Target, a STAS domain-containing protein: MTADAGLPILRLGDILISGLLSDLDDTTALRFTDELTTRISDESIRGVILDISRLEIIDSFVARVLMQLAATGRLLGARMIVAGMRPAVAITLSELGLRLTGVQTALNAEQAMELLGWRRPAEAAEEAPHAS

Starting nanobody, numbered sequentially: QVQLQESGGGLVQPGGSLRLSCAASGDIIYIFLMGWYRQAPGHQRELVAVKLNENHVKYTESVKGRFTISRDNARKMVYLQMNSLKPEDTAVYYCNANVIYRRGGKSGLDDYWGQGTQVTVSS

Predicted structure:
């Protein structure tokens, strides 16, 4: 029911956070990936957390979208972490023969932030080595 | 079904230029990423260039400034203009595309590879 819950891309420091729902279609996948690519490039993002805790069922299309997002992130120098993968989804991926090669996973968004080394921003202070 | 066809490879002297083309055909809804990889003998396949979206491209460092990727969405083509070629650029160049396609009323996403085109830079 939350129509745009899988589309909003929120920013926390140099990390983007978003989520996916079960009814991902090709139009939504195209828009989401294009927006994510643009945001990572233009905002110097180092990490992206994709929360899939609301994803109950996965098929090969959604799995390949996840792999594509991770590949895009790597090409742009950002780490993609998939958070909240349910056991049933993981089993289905294995049964489909789909390895999420190059995709890090985390139990939840909090662990994903920890894996990215998230710290409270001190950017208002003297810590401004953003260049590069 | 979905097929990728490369063309434009060949033998060229150092400092020369070549333009590679890759045509995608089949029951395609959209081509998501389209780009080029290469593989030299005894080496792993490596990224050369990829068109990420309308405004963003990625090149491997060794070709920046010498190679230019471009895309014609209407004709489902991607091009690689290769200038100032060096012997180190000798490889088989493969077109790769991530394609959203239609199958029995359902959408699918998969990546496809061409058969490759040889580029040889030699005196």
């Amino acid at each position: 029911m939350t129509a745009d819950a899988g589309l909003p891309i929120l920013r926390l420091g140099d990390i983007l956070i978003s989520g996916l729902l079960s009814d991902l279609d090709d139009t939504t996948a195209l828009r989401f990936t294009d927006e994510l690519t643009t945001r990572i490039s233009d905002e110097s993002i180092r990490g992206v957390i994709l929360d899939i805790s609301r994803l109950e069922i996965i098929d090969s299309f959604v799995a390949r979208v996840l792999m594509q997002l991770a590949a895009t992130g790597r090409l742009l120098g950002a780490r993609m972490i998939v958070a909240g993968m349910r056991p049933a989804v993981a089993i289905t991926l294995s049964e489909l023969g789909l390895r999420l090669t190059g995709v890090q996973t985390a139990l939840n968004a909090e662990q994903a932030m920890e894996l990215l080394g998230w710290r409270r921003p001190a950017e208002a202070a003297e810590e401004a080595p953003h260049a590069s | 079904q979905v097929q990728l066809q490369e063309s434009g490879g060949g033998l060229v002297q150092p400092g020369g230029s070549l333009r590679l083309s890759c045509a995608a055909s089949g029951d395609i809804i959209y081509i998501f990423l389209m780009g080029w990889y290469r593989q030299a003998p005894g080496h792993q396949r490596e990224l050369v260039a990829v068109k990420l979206n309308e405004n963003h491209v990625k090149y491997t460092e060794s070709v920046k400034g010498r190679f230019t990727i471009s895309r014609d969405n209407a004709r489902k083509m991607v091009y690689l203009q290769m200038n100032s070629l060096k012997p180190e650029d000798t490889a088989v160049y493969y077109c790769n595309a991530n394609v959203i396609y239609r199958r029995g009323g359902k959408s699918g996403l998969d990546d496809y590879w061409g058969q490759g085109t040889q580029v040889t830079v030699s005196s």

All structures and outcomes here are computed predictions, and none is measured.

## Variant 1

Problem: Are the nanobody mutations H to V at position 56 and I to V at position 100 predicted to strengthen or weaken binding?

Solution: They are predicted to strengthen it, making this the incumbent. In CDR2, position 56 keeps target S41 and trades T38 for T37 and L76, plausibly suiting a nonpolar side chain. In CDR3, position 100 shifts from target D26 to F61. Binder L52 and N53 also gain contacts. Neither mutation can be credited alone.

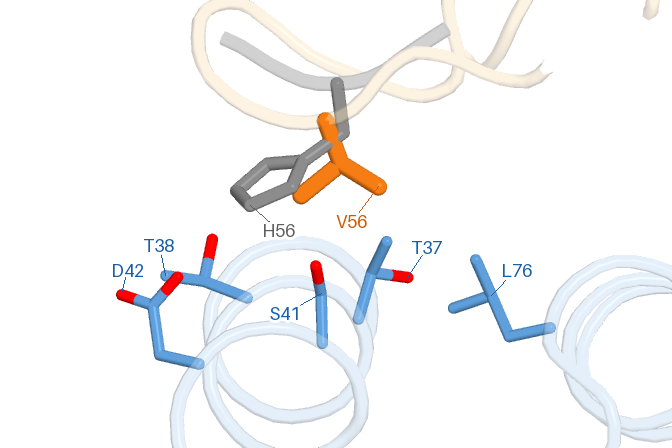
H to V at position 56, old side chain gray and new orange, with target T37, S41 and L76 in blue. Each close-up shows one of several predicted models, with close polar atoms joined by dashes; the discussion ignores those that don't recur across predictions.

## Variant 2

Problem: With F to M at position 32 and L to H at position 109, would you predict a stronger or weaker binder?

Solution: Much weaker than the incumbent, by prediction, with no reliable pose. Binder F32 (CDR1) lies against target A29, L30 and T33, and L109 (CDR3) against F61, R64 and V65. Polar histidine may suit that largely greasy patch poorly.

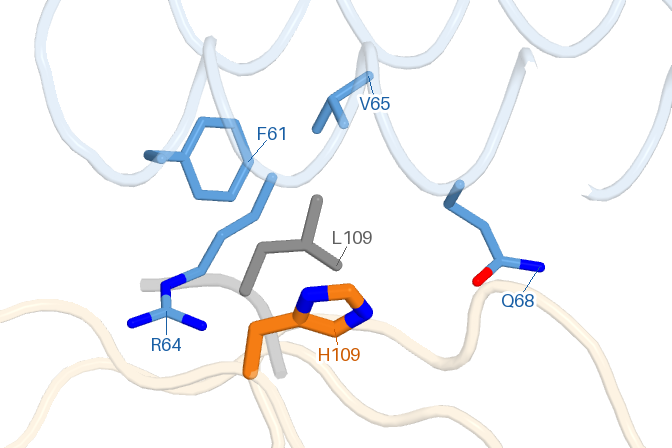
L to H at position 109, beside target F61, R64 and V65.

## Variant 3

Problem: Should I expect N to F at position 53 and D to E at position 110 to boost binding?

Solution: No, expect a steep decline and uncertain placement. Binder N53 (CDR2) hydrogen-bonds to target D34 and T38, which phenylalanine's ring cannot do. Glutamate lengthens binder D110 (CDR3), possibly disturbing its salt bridge with target R64.

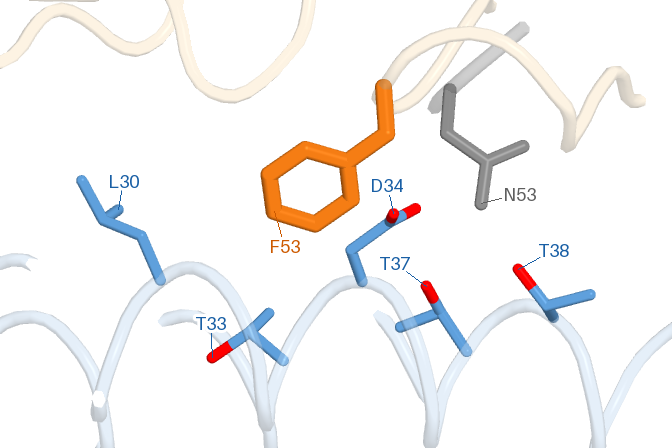
N to F at position 53, beside target D34 and T38.

## Variant 4

Problem: Would N to S at position 53 be predicted to mature affinity?

Solution: No, predicted affinity erodes sharply, and the pose becomes doubtful. This lone mutation suggests that polarity is insufficient: serine is probably too short to reproduce asparagine's bonds to target T38 and to D34's side chain and backbone.

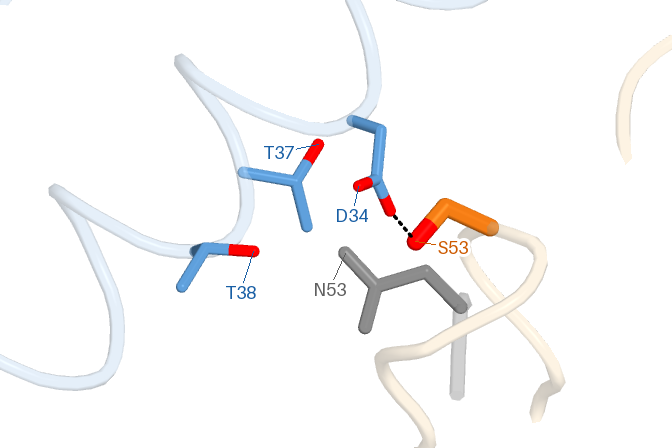
N to S at position 53, beside target D34, T37 and T38.

## Variant 5

Problem: After Y to L at position 30 and S to G at position 107, how well should this nanobody bind?

Solution: Far less well, the prediction says, with no settled pose. Binder Y30 (CDR1) hydrogen-bonds to the backbone of target D26 and L30, while S107 (CDR3) bonds to D26. Both mutations remove a hydroxyl, and either could be responsible.

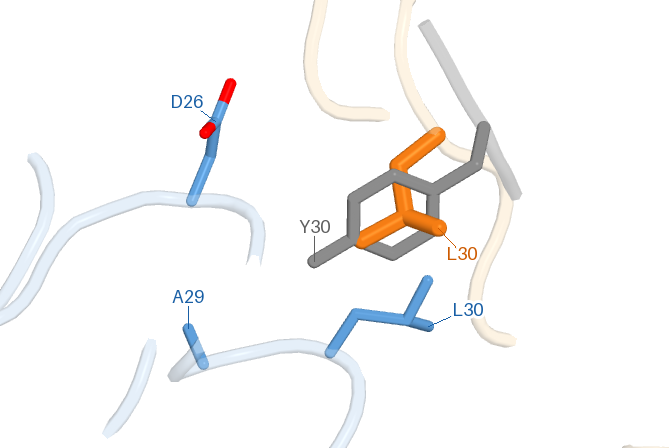
Y to L at position 30, laid onto the incumbent's pose beside target D26 and L30.

## Variant 6

Problem: Are N to M at position 53 and R to Y at position 102 predicted to strengthen or weaken binding?

Solution: They are predicted to weaken it greatly, leaving placement unresolved. Methionine lacks the amide that engages target D34 and T38, and tyrosine lacks the charge with which binder R102 (CDR3) pairs with target D26.

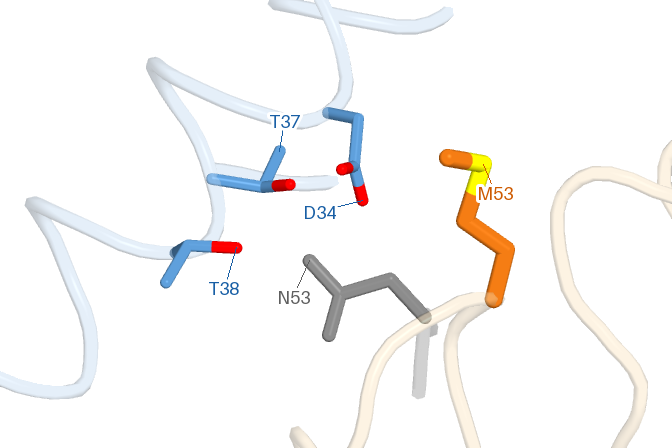
N to M at position 53, beside target D34 and T38.

## Variant 7

Problem: With S to Q at position 107, would you predict a stronger or weaker binder?

Solution: Weaker, by prediction, so the incumbent stays. Like serine, glutamine hydrogen-bonds to target D26 and rests against F61, so the contacts do not explain the decline.

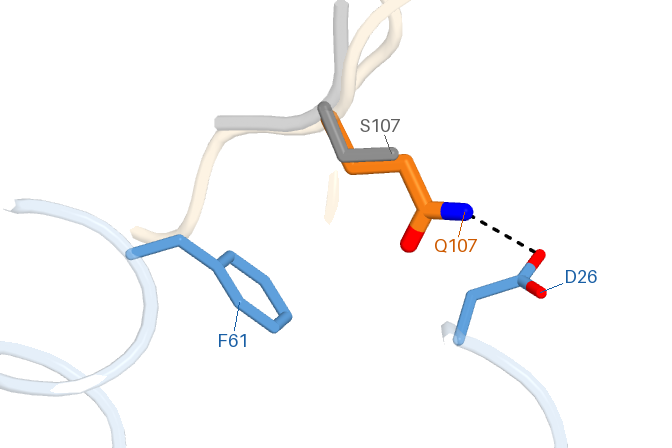
S to Q at position 107, beside target D26 and F61.

## Variant 8

Problem: Should I expect Y to V at position 30, S to T at position 107, G to R at position 108 and L to F at position 109 to boost binding?

Solution: No, expect a large drop and no dependable pose. Valine gives up Y30's hydroxyl, while the other mutations add bulk to CDR3 beside target F61, which binder G108 only grazes. Their effects cannot be separated.

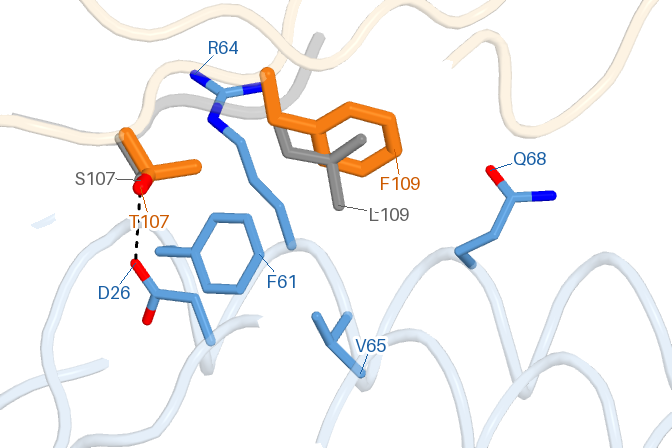
L to F at position 109 and S to T at position 107, beside target D26, F61 and R64.

## Variant 9

Problem: Would Y to F at position 30, N to E at position 98, S to L at position 107 and L to K at position 109 be predicted to mature affinity?

Solution: No, predicted affinity erodes severely, with the pose undetermined. The hydroxyls near target D26 vanish, and binder N98 (CDR3), which hydrogen-bonds to target Q68, becomes charged. Lysine may also be repelled by target R64.

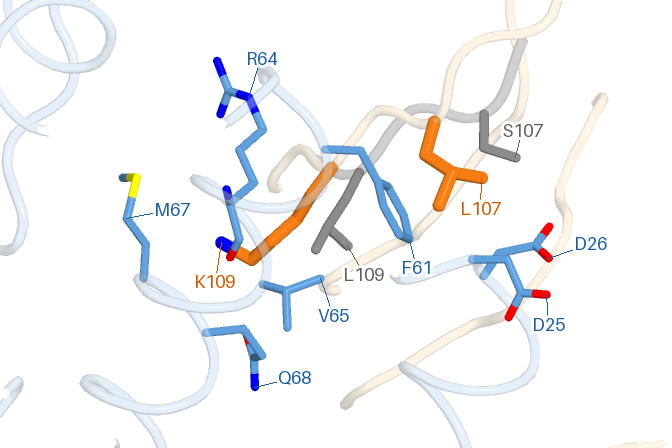
L to K at position 109 and S to L at position 107, laid onto the incumbent's pose beside target D26, F61 and R64.

## Variant 10

Problem: After Y to H at position 30, F to I at position 32, L to Y at position 109 and D to E at position 110, how well should this nanobody bind?

Solution: Much less well, by prediction, and placement is unreliable. The mutations alter both CDR1's contact with target L30 and CDR3's with R64, so no single cause emerges.

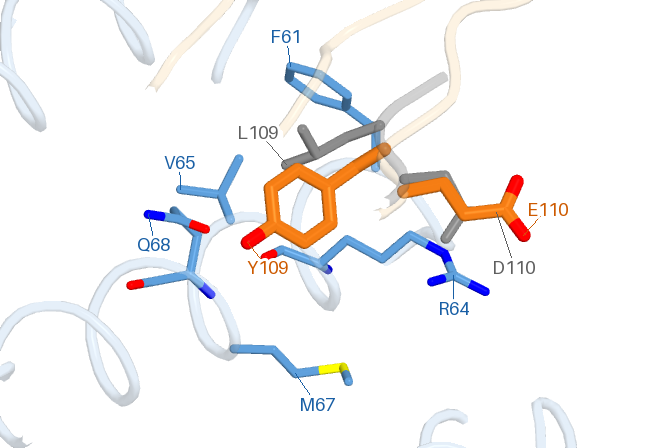
L to Y at position 109 and D to E at position 110, laid onto the incumbent's pose beside target F61 and R64.

## Variant 11

Problem: Are Y to E at position 30 and V to F at position 56 predicted to strengthen or weaken binding?

Solution: They are predicted to weaken it drastically, without a clear pose. Glutamate brings negative charge near acidic target D26, and phenylalanine may crowd valine's place against target T37, S41 and L76.

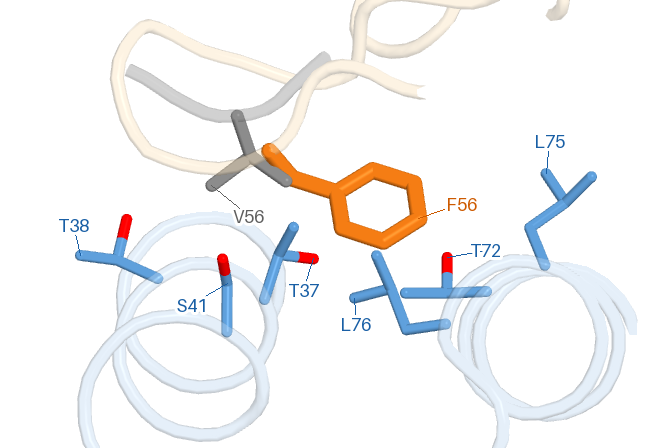
V to F at position 56, laid onto the incumbent's pose beside target T37, S41 and L76.

## Variant 12

Problem: With N to I at position 53 and L to I at position 109, would you predict a stronger or weaker binder?

Solution: Far weaker, by prediction, with placement in doubt. Losing the hydrogen bonds to target D34 and T38 could suffice, so isoleucine's fit against target F61 and V65 remains unknown.

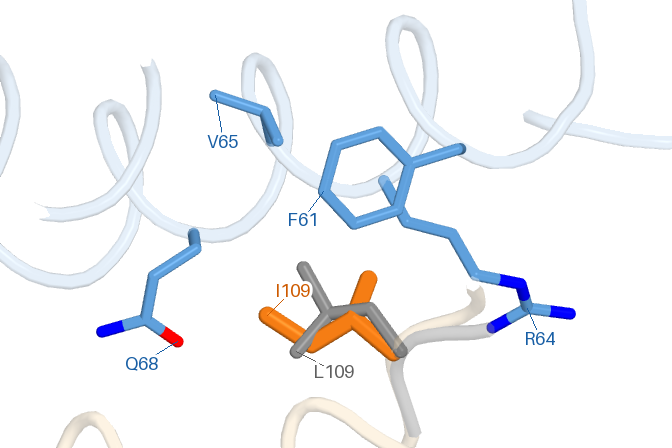
L to I at position 109, laid onto the incumbent's pose beside target F61 and V65.

## Variant 13

Problem: Should I expect N to S at position 53 and V to G at position 56 to boost binding?

Solution: No, expect a major decline and no trustworthy pose. Serine alone is already damaging. Glycine, which removes the side chain touching target T37, S41 and L76, brings no rescue.

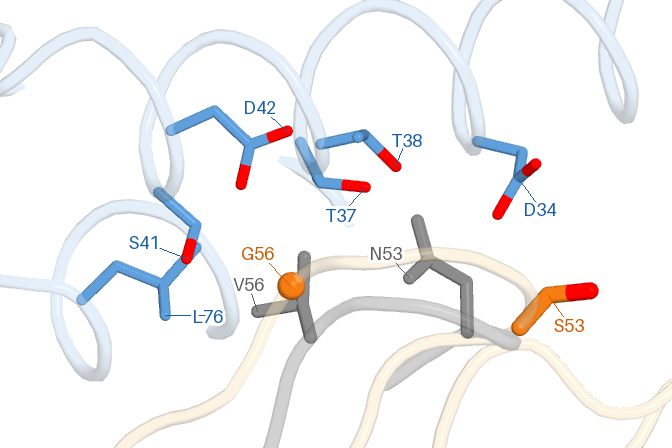
V to G at position 56 and N to S at position 53, beside target D34, T37 and L76.

## Variant 14

Problem: Would F to L at position 32 and G to Y at position 108 be predicted to mature affinity?

Solution: Yes, predicted affinity rises greatly, and this becomes the incumbent. The smaller L32 keeps target L30 and T33 but loses A29, while Y108 merely brushes target S60 and F61. These contacts neither explain the gain nor assign it to either mutation.

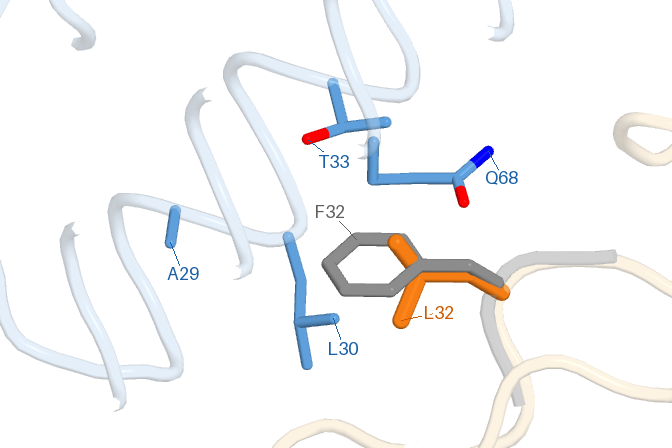
F to L at position 32, beside target A29, L30 and T33.

## Variant 15

Problem: After S to Y at position 107, how well should this nanobody bind?

Solution: Far less well than the incumbent, by prediction, with no convincing pose. Serine hydrogen-bonds to target D26 while nestling against D26 and F61. Tyrosine also has a hydroxyl but, like glutamine, may be too large here.

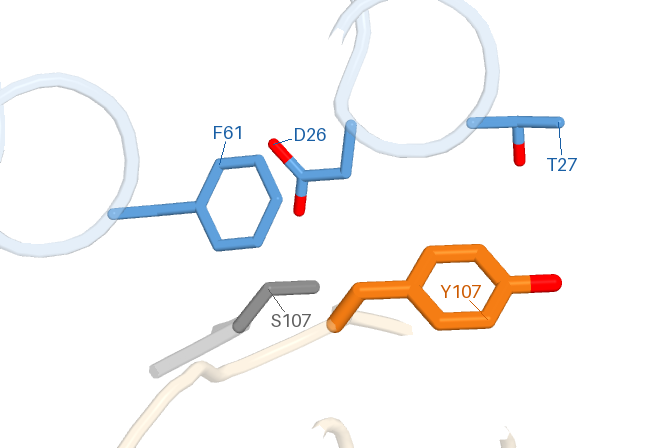
S to Y at position 107, beside target D26 and F61.

## Variant 16

Problem: Is I to F at position 29 predicted to strengthen or weaken binding?

Solution: It is predicted to strengthen it, giving a new incumbent. In CDR1, isoleucine only skims target D26, whereas phenylalanine lies against target L30, probably burying more nonpolar surface. Binder L32 shifts from L30 to Q68, V100 reaches L30, and K58 meets target L75.

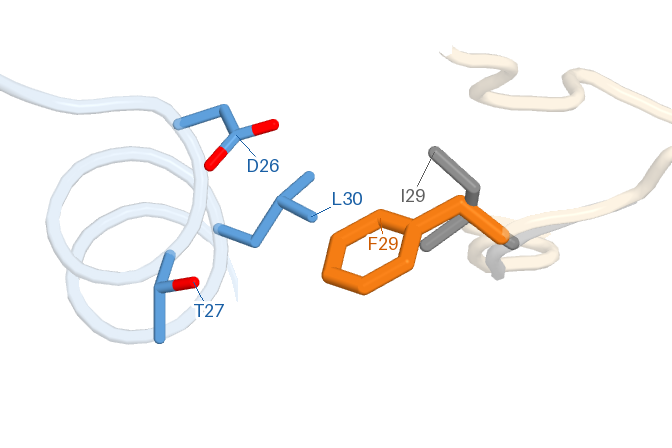
I to F at position 29, beside target D26, T27 and L30.

## Variant 17

Problem: With L to V at position 33, M to A at position 34, N to R at position 55 and N to D at position 98, would you predict a stronger or weaker binder?

Solution: Stronger, by prediction, so all are kept. In CDR2, R55 forms a salt bridge with target D42, where asparagine had no steady contact. In CDR1, V33 meets target Q68 more fully than leucine did, while position 34 still lacks a steady partner. Position 98 still only grazes Q68. Elsewhere, binder V50 gains target L75, while V100 loses L30 and F61. The salt bridge plausibly helps, but no mutation is isolated.

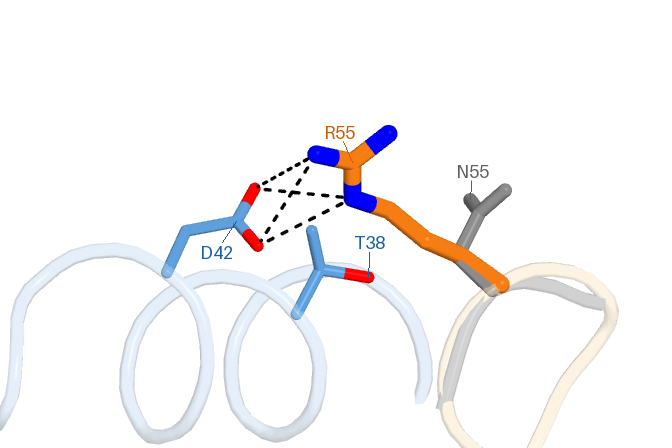
N to R at position 55, beside target T38 and D42.

## What the target wants

Variant 17 is the overall best, predicted to bind far better than the start, with a confidently modelled interface.

Final sequence: QVQLQESGGGLVQPGGSLRLSCAASGDIFYILVAGWYRQAPGHQRELVAVKLNERVVKYTESVKGRFTISRDNARKMVYLQMNSLKPEDTAVYYCNADVVYRRGGKSYLDDYWGQGTQVTVSS

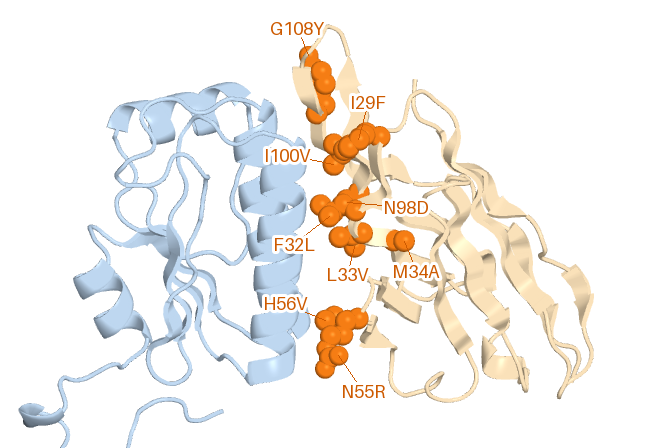
The final complex, target pale blue and binder pale orange, with side chains differing from the start as orange spheres.

The predictions favor nonpolar cover for the target's helices: binder F29, Y30 and L32 around target L30; V33 against Q68; V50, L52 and V56 along T37, L75 and L76; and L109 against F61 and V65.

They also favor well-matched polar partners: binder N53's amide for target D34 and T38, and a small hydroxyl at position 107 for D26. Complementary charges complete the interface, pairing binder R55 with target D42, R102 with D26, and D110 with R64.

The clearest changes to avoid are replacing N53 and enlarging S107, each harmful alone in the predictions. Every variant altering Y30, L109 or D110 also fares much worse, although accompanying mutations make those warnings less certain.